# Editing an antibody interface against a Brevibacterium MGMT family protein

The binder, an antibody Fv, covered a largely helical surface, bordered by loops, on an MGMT family protein from Brevibacterium. Nothing was measured in the laboratory: all structures and outcomes were computational predictions.

Target sequence: MKQHAEPDDERHLAVRDAVRSVPAGAVATYGDIGKMVGIGPRQAGRLVGMNADRAPWWRVVYADGSPATCHSGTAPSLLQAEGVGFDGTRVDMRAHRFANRVEDGTDDRVESDAHRQGRSATSAR

Starting design: VH: QVQLVQSGAEVKKPGSSVKVSCKASGGTFSKRSIIWVRQAPGQGLEWMGRIIIKNDTINYAQKFQGRVTITADKSTTTAYMELSSLRSEDTAVYYCARAYAFFPSNGLDDWGQGTLVTVSS VL: DIQMTQSPSTLSASVGDRVTITCRASQSVSIWLAWYQQKPGKAPKLLIYKASSLQSGVPSRFSGSGSGTEFTLTISSLQPDDFATYYCQQLTDVPLTFGQGTKLEIK

Modelled complex:
Amino acid sequence: MKQHAEPDDERHLAVRDAVRSVPAGAVATYGDIGKMVGIGPRQAGRLVGMNADRAPWWRVVYADGSPATCHSGTAPSLLQAEGVGFDGTRVDMRAHRFANRVEDGTDDRVESDAHRQGRSATSAR
Amino acid sequence: QVQLVQSGAEVKKPGSSVKVSCKASGGTFSKRSIIWVRQAPGQGLEWMGRIIIKNDTINYAQKFQGRVTITADKSTTTAYMELSSLRSEDTAVYYCARAYAFFPSNGLDDWGQGTLVTVSS
Amino acid sequence: DIQMTQSPSTLSASVGDRVTITCRASQSVSIWLAWYQQKPGKAPKLLIYKASSLQSGVPSRFSGSGSGTEFTLTISSLQPDDFATYYCQQLTDVPLTFGQGTKLEIK
């Protein structure tokens, strides 16, 4: 495996920073992370997992408030230590969901349709 | 065409505050981050802090924590940096710059013209 | 915080010379390193990002290399317009620290 031929993808690091933007005491869904950086929730989930050693992965939950199950199920304990409340086994999303203030939209690093299709940045075709 | 235009030079007394504005024209303000960098006379570049416009996430360099406040107004596409409890050592040119939100993979690709703040008694 | 150390602090050279400026990080920054040029009284200008990617409009005599902790900026044939101060910056994590700068002067 080539070491420098596989530096972290910029989307990978954008997801790291999006997860890091979620403060202690708050949570985001995988869909919320995806909206921050302009990707779908399935891809967001994979990239959150890949950043688990360098971002607060436990603050990212499923849409229904279910915590991540990786790391031997330690996410509930980490969330509770940060003051996150639960309704049964699920995070109280009404009280703790950070994305309530996140605007829909794509990250600037997601190229415009023109760039992705080889058109100039001044054309919106 | 993206342009960052900063407010004009200021002369301040020690102990006061200064608020520098950075107006962005063109582009997608809400999809970028704005970064503040200062440069004392004859010295290097010093990163002060950043705001991710999309979700108002702010990071400060530890040196400025407690004295700097970074904000943005999406309706006017303007970012602000306020530095309080000014000292003579805060005499510098203050720059705003723009980067991709969340991860600045392409560096600080646009810069304002700089704002000279002189702190003297 | 990741410390960025440039060398040399000052470099004297003549037009036509090949010059190399180095930047060392206190821990790995992968490829997330940018280079800037600054002339007196002006804002910095981005030259290189991702260690080796040339910014649009920057002459091809500029090149960057390195990964991890050690990086170089090279000017293959120095032109009069290249006498300036050069800064590296790591982009891996906040604070996005700069090197202390390298002043490139005419010999």
């Amino acid at each position: 495996m080539k070491q420098h031929a596989e530096p972290d993808d910029e989307r990978h690091l954008a997801v790291r920073d999006a997860v890091r933007s979620v403060p202690a005491g708050a949570v985001a869904t995988y869909g919320d992370i995806g909206k921050m950086v302009g990707i779908g929730p399935r891809q967001a989930g994979r990239l959150v997992g890949m950043n688990a050693d360098r971002a607060p992965w436990w603050r990212v939950v499923y849409a229904d408030g279910s915590p991540a199950t990786c790391h031997s199920g330690t996410a509930p304990s980490l969330l509770q230590a940060e003051g996150v409340g639960f309704d049964g086994t699920r995070v109280d999303m009404r009280a703790h969901r950070f994305a309530n203030r996140v605007e829909d939209g794509t990250d600037d690093r997601v190229e415009s349709d023109a760039h992705r299709q080889g058109r100039s940045a001044t054309s919106a075709r | 065409q993206v342009q960052l235009v900063q407010s004009g030079a200021e002369v301040k007394k020690p102990g006061s505050s200064v608020k520098v504005s950075c107006k962005a024209s063109g582009g997608t303000f809400s999809k970028r981050s704005i970064i503040w960098v200062r440069q004392a006379p004859g010295q290097g570049l010093e990163w002060m802090g950043r705001i991710i416009i999309k979700n108002d996430t702010i990071n400060y360099a530890q040196k400025f924590q407690g004295r700097v406040t970074i904000t943005a107004d999406k309706s006017t596409t303007t970012a602000y940096m306020e530095l309080s409890s000014l000292r003579s050592e805060d005499t510098a040119v203050y720059y705003c710059a723009r980067a991709y939100a969340f991860f600045p993979s392409n560096g600080l690709d646009d810069w304002g013209q700089g704002t000279l703040v002189t702190v003297s008694s | 915080d990741i410390q960025m150390t440039q060398s040399p602090s000052t470099l004297s050279a003549s037009v036509g010379d090949r010059v190399t400026i180095t930047c060392r990080a206190s821990q790995s920054v992968s490829i997330w390193l940018a280079w800037y040029q600054q002339k007196p009284g002006k804002a910095p200008k981005l030259l290189i990002y991702k260690a080796s990617s040339l910014q649009s409009g920057v002459p091809s005599r500029f090149s960057g290399s390195g990964s991890g902790t050690e990086f170089t900026l090279t000017i293959s044939s120095l032109q009069p317009d290249d006498f300036a101060t050069y800064y590296c910056q790591q982009l891996t994590d906040v604070p996005l620290t700069f090197g202390q700068g390298t002043k490139l002067e005419i010999k």

Residues are numbered sequentially along each chain, without an antibody numbering scheme. At the outset, heavy-chain Phe102 and Phe103 lay against the target's helices, while light-chain Lys50 and Asp93 formed salt bridges with target Glu10 and Arg20, respectively. Each step was compared with the working design, the best one up to that point.

## 1. Heavy-chain Ser105 to Asn

Changing heavy-chain Ser105 to Asn was predicted to make recognition of the target deteriorate sharply. This CDR-H3 serine had packed against target Glu10 and hydrogen-bonded to it, whereas the variant could not be placed reliably. An amide may have reproduced the hydroxyl's bonding geometry poorly. Serine was kept.

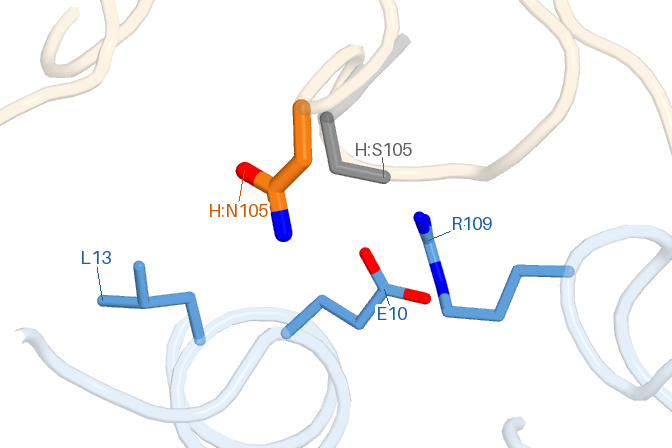
Heavy-chain Ser105 to Asn, overlaid on the earlier pose, with the old side chain gray, the new one orange and target Glu10, Leu13 and Arg109 blue. Only one of the repeated predictions is pictured each time, with dashes for its possible hydrogen bonds; the text follows the consensus of the predictions, so the two can differ.

## 2. Heavy-chain Tyr100 to His and Phe103 to Tyr

Heavy-chain Tyr100 to His and Phe103 to Tyr, when placed in the working design, shifted predicted binding very unfavorably. Within CDR-H3, Tyr100 had made no stable target contact, while Phe103 had rested on target Leu13 and Ala14. No dependable pose emerged, and this step could not separate the edits. Both were discarded.

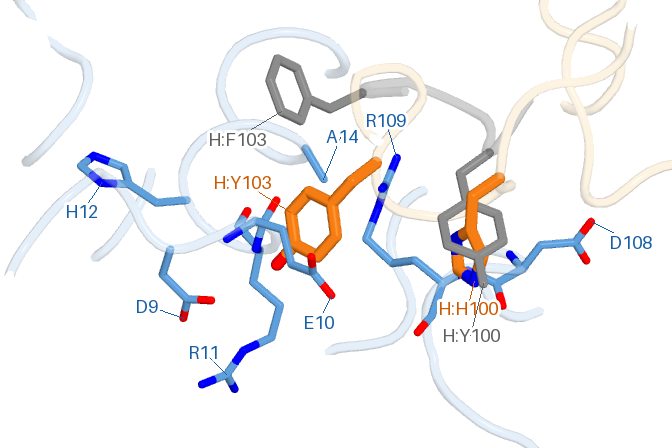
Heavy-chain Tyr100 to His and Phe103 to Tyr, overlaid on the earlier pose, with target residues including Glu10 and Ala14.

## 3. Heavy-chain Lys54 to Tyr

With heavy-chain Lys54 to Tyr applied, modelled binding was enhanced. The CDR-H2 lysine had hydrogen-bonded to the backbone of target Lys35 and Met36 and packed against Met36. In a shifted pose, tyrosine gave up those bonds, kept the Met36 packing and reached target Val102. Nonpolar contact plausibly outweighed the lost bonds. Tyr54 entered the working design.

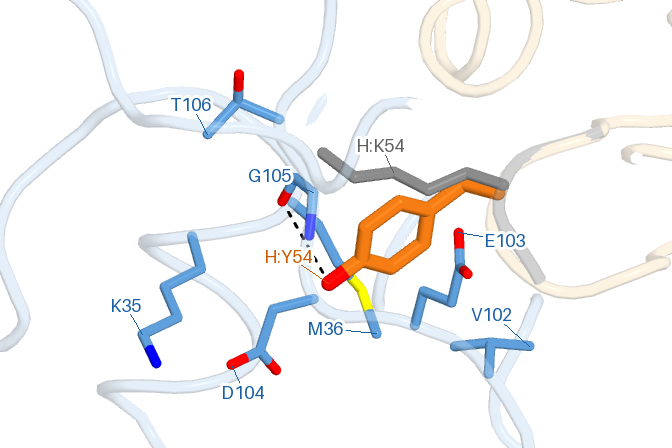
Heavy-chain Lys54 to Tyr, with target residues including Lys35, Met36 and Val102.

## 4. Light-chain Thr92 to Tyr

With light-chain Thr92 to Tyr introduced, predicted affinity rose greatly. This CDR-L3 threonine had offered only a backbone hydrogen bond to target Arg16. Tyrosine preserved it, packed against target Asp8 and Leu13, and hydrogen-bonded to Asp8 and Arg54. A ring tipped with a hydroxyl apparently suited this mixture of nonpolar and charged neighbors. The edit was carried forward, although the pose moved and heavy-chain Tyr54 lost target Val102.

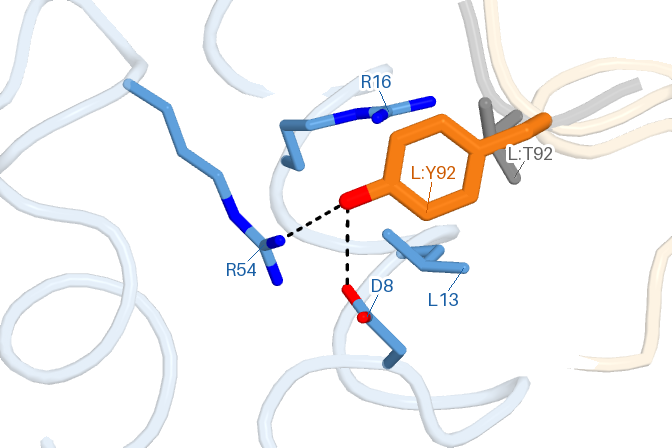
Light-chain Thr92 to Tyr, with target Asp8, Leu13, Arg16 and Arg54.

## 5. Heavy-chain Tyr54 to Leu and Ser105 to Gln

The effect of heavy-chain Tyr54 to Leu and Ser105 to Gln on computed binding was a reduction. Tyr54 had by now packed on target Met36 and made a backbone hydrogen bond to Asn100; leucine lay against Met36 and Glu103 without that bond. Gln105 still touched target Glu10 but lacked serine's hydrogen bond. Either loss could have mattered, despite added packing elsewhere in the shifted pose. Neither edit was retained.

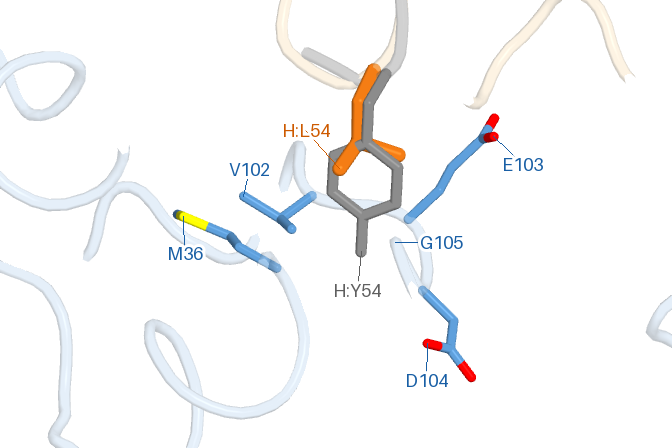
Heavy-chain Tyr54 to Leu, with the old binder overlaid on the new pose and target residues including Met36 and Glu103.

## 6. Heavy-chain Tyr54 to Leu and Phe102 to Arg

Should heavy-chain Tyr54 to Leu and Phe102 to Arg be made together, the prediction ran, recognition would deteriorate severely. Phe102, in CDR-H3, had packed against target Asp17, Ala18 and Met36, and the variant had no trustworthy pose. A charged side chain may have suited this partly nonpolar site badly, though Leu54 could have contributed. The pair was set aside.

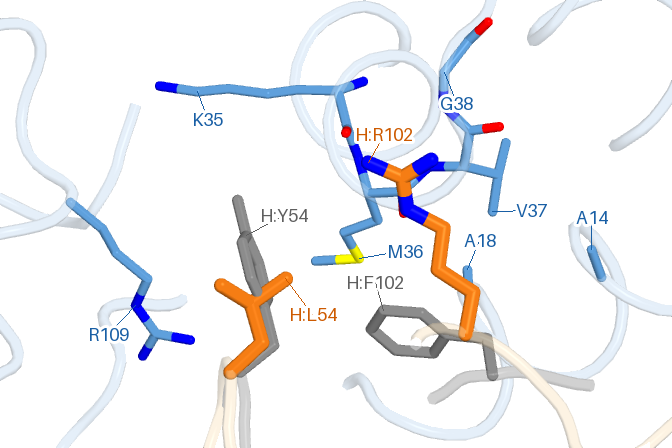
Heavy-chain Tyr54 to Leu and Phe102 to Arg, overlaid on the earlier pose, with target residues including Ala18 and Met36.

## 7. Heavy-chain Phe103 to Tyr

Heavy-chain Phe103 to Tyr, placed alone in the working design, moved predicted binding steeply downward. In the altered pose, tyrosine kept target Ala14 but lost Leu13, and new packing elsewhere did not compensate. The added hydroxyl probably disturbed a close nonpolar fit, which could also account for step 2. Phenylalanine stayed.

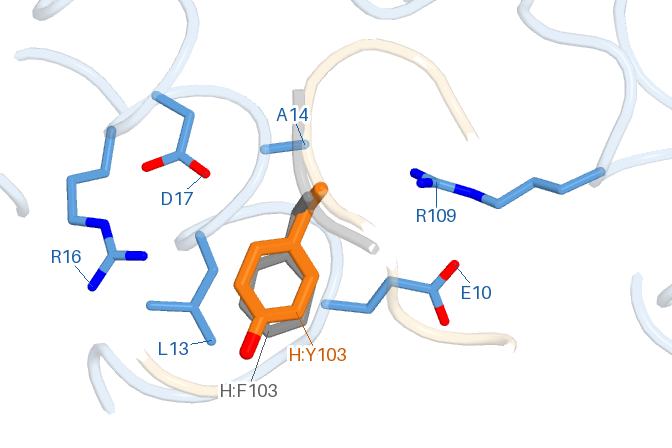
Heavy-chain Phe103 to Tyr, with the old binder overlaid on the new pose and target residues including Leu13 and Ala14.

## 8. Heavy-chain Phe102 to Tyr

With heavy-chain Phe102 to Tyr applied, expected binding was greatly reduced. The packing on target Asp17, Ala18 and Met36 gave way to an uncertain pose. Together with step 6, this suggested a site intolerant of extra length or polarity. The edit was dropped.

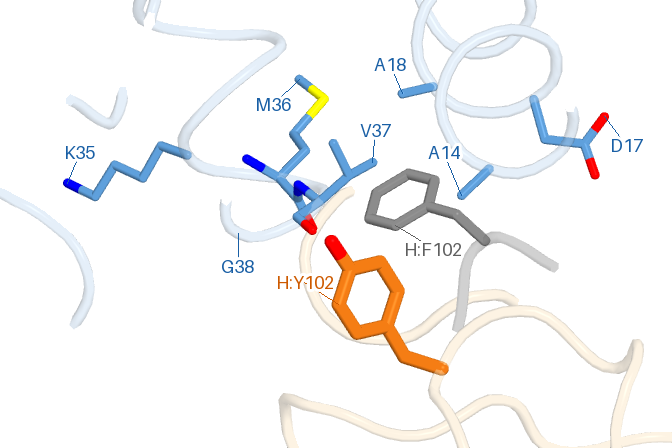
Heavy-chain Phe102 to Tyr, overlaid on the earlier pose, with target residues including Asp17, Ala18 and Met36.

## 9. Heavy-chain Arg32 to Tyr and Tyr54 to Pro

With heavy-chain Arg32 to Tyr and Tyr54 to Pro introduced, predicted affinity held roughly steady. Position 32, in CDR-H1, made no lasting target contact with either residue. As the pose shifted, Pro54 gave up target Met36 and Asn100 and only grazed Arg101, Val102 and Glu103. The contacts did not explain why this cost so little. The working design was unchanged.

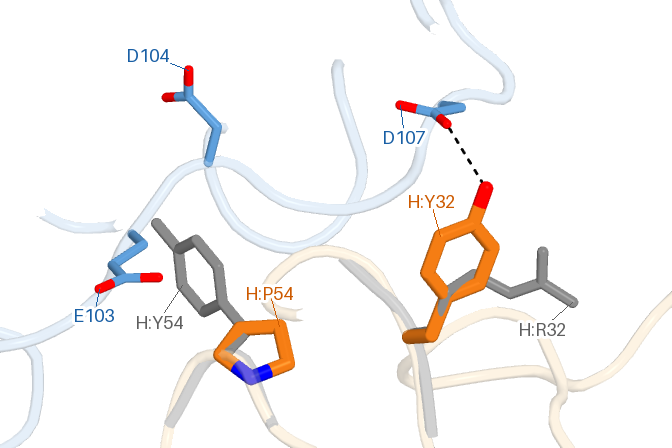
Heavy-chain Arg32 to Tyr and Tyr54 to Pro, with the old binder overlaid on the new pose and target Glu103, Asp104 and Asp107.

## 10. Heavy-chain Phe103 to Trp

The effect of heavy-chain Phe103 to Trp on modelled binding was a large reduction. Tryptophan kept target Ala14 but exchanged Leu13 for Glu10 and Arg11. The displaced pose gave heavy-chain Tyr54 more packing on the target's Asn100 to Val102 stretch, yet this evidently did not replace phenylalanine's fit on the helix. Tryptophan was not adopted.

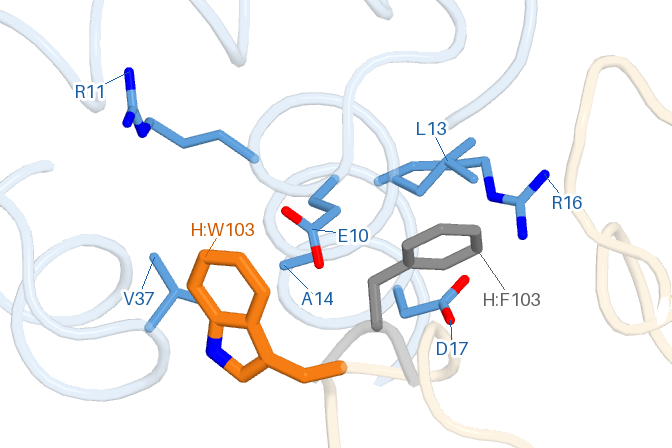
Heavy-chain Phe103 to Trp, with target residues including Glu10, Arg11, Leu13 and Ala14.

## 11. Heavy-chain Phe103 to Gln

Changing heavy-chain Phe103 to Gln was expected to make recognition deteriorate markedly. Glutamine merely brushed target Glu10 and Ala14, and the shift in pose broke the contacts of light-chain Ser30 and Tyr92 with target Asp8. Like tyrosine and tryptophan, it lost target Leu13, suggesting that this packing helped to seat the binder. Phe103 remained.

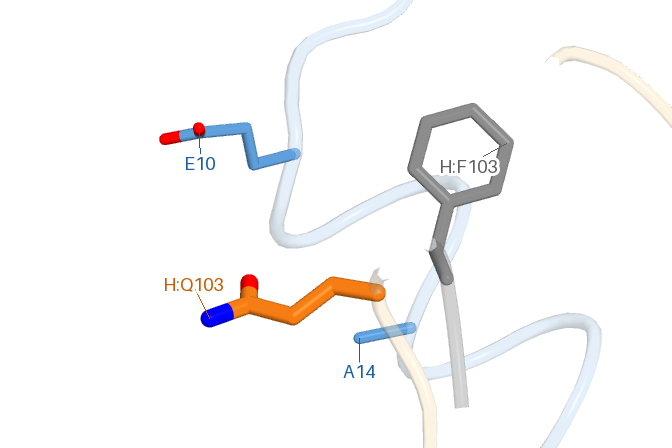
Heavy-chain Phe103 to Gln, with the old binder overlaid on the new pose and target Glu10 and Ala14.

## 12. Light-chain Tyr92 to Gln

Light-chain Tyr92 to Gln, when placed in the working design, shifted computed binding very unfavorably. No reliable pose was found. Glutamine can form hydrogen bonds, but it presumably lacked the reach and flat surface with which tyrosine had engaged target Asp8, Leu13 and Arg54. Tyrosine was kept.

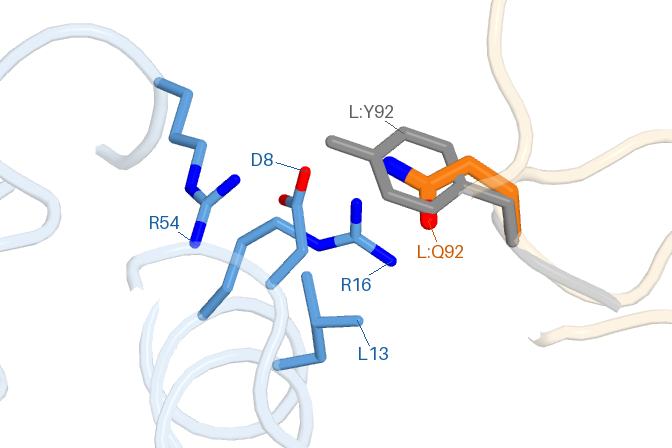
Light-chain Tyr92 to Gln, overlaid on the earlier pose, with target Asp8, Leu13, Arg16 and Arg54.

## 13. Light-chain Tyr92 to Glu

With light-chain Tyr92 to Glu applied, predicted binding was much reduced. Glutamate kept the backbone bond to target Arg16 and formed salt bridges with Arg16 and Arg54, but lost Asp8 and Leu13. In the new pose, light-chain Ser30 and Trp32 also lost contacts with Asp8. Complementary charge seemed a poor substitute for the ring, and the edit was discarded.

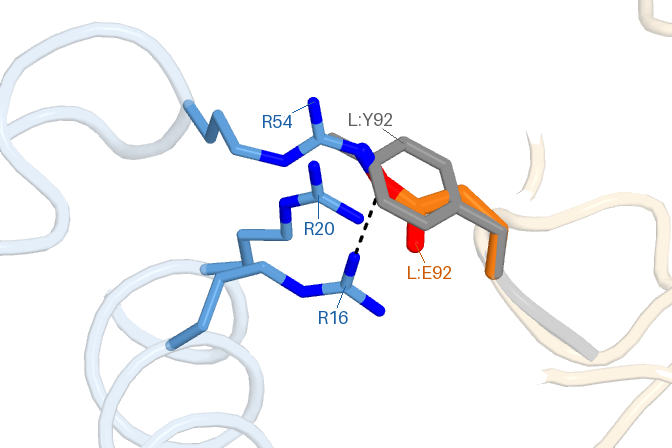
Light-chain Tyr92 to Glu, with the old binder overlaid on the new pose and target Arg16, Arg20 and Arg54.

## 14. Heavy-chain Ser30 to Tyr and Asn106 to Arg

With heavy-chain Ser30 to Tyr and Asn106 to Arg introduced, predicted affinity rose. Neither original residue had made a stable target contact. Tyr30, in CDR-H1, now packed against target Val102, while Arg106, in CDR-H3, still made none. The new packing was a plausible cause, but neither edit was tried alone. Both were carried forward.

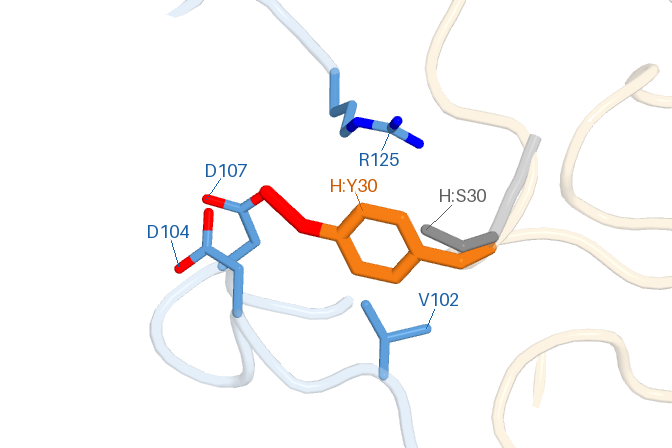
Heavy-chain Ser30 to Tyr, with the old binder overlaid on the new pose and target residues including Val102 and Asp107.

## What the predictions favored

The best design combined heavy-chain Tyr30, Tyr54 and Arg106 with light-chain Tyr92. Its interface was modelled with confidence, and its predicted binding far exceeded that of the starting design.

Final design: VH: QVQLVQSGAEVKKPGSSVKVSCKASGGTFYKRSIIWVRQAPGQGLEWMGRIIIYNDTINYAQKFQGRVTITADKSTTTAYMELSSLRSEDTAVYYCARAYAFFPSRGLDDWGQGTLVTVSS VL: DIQMTQSPSTLSASVGDRVTITCRASQSVSIWLAWYQQKPGKAPKLLIYKASSLQSGVPSRFSGSGSGTEFTLTISSLQPDDFATYYCQQLYDVPLTFGQGTKLEIK

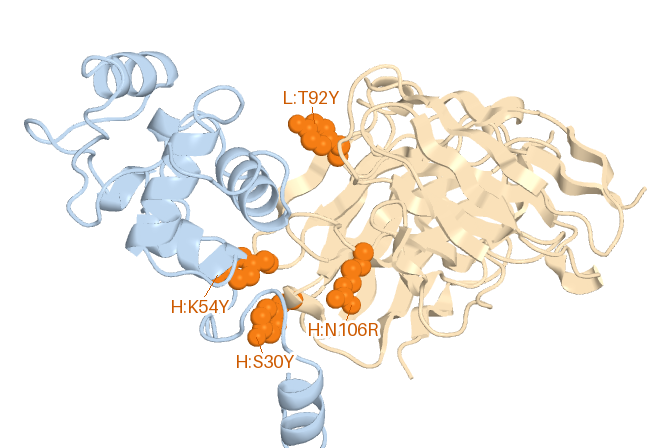
The final complex, with the target pale blue, the binder pale orange and side chains differing from the start as orange spheres.

The predictions favored phenylalanine at heavy-chain 102, against target Asp17, Ala18, Ser21 and Met36, and at heavy-chain 103, against Leu13 and Ala14. At light-chain 92 they favored tyrosine, which combined packing with hydrogen bonds to target Asp8 and Arg54. Target Glu10 was best served by the small hydroxyl side chain of heavy-chain Ser105. Light-chain Trp32 and the salt bridges of light-chain Lys50 and Asp93 persisted, although their importance went untested.

The edge of the site appeared more permissive. Tyrosines at heavy-chain 54 and 30 packed against target Met36 and Val102, respectively, but proline at 54 was tolerated alongside another edit. The changes to avoid, according to the predictions, were larger or more polar replacements for either phenylalanine, amides at heavy-chain 105, and flexible polar or acidic side chains at light-chain 92, even where these offered new salt bridges.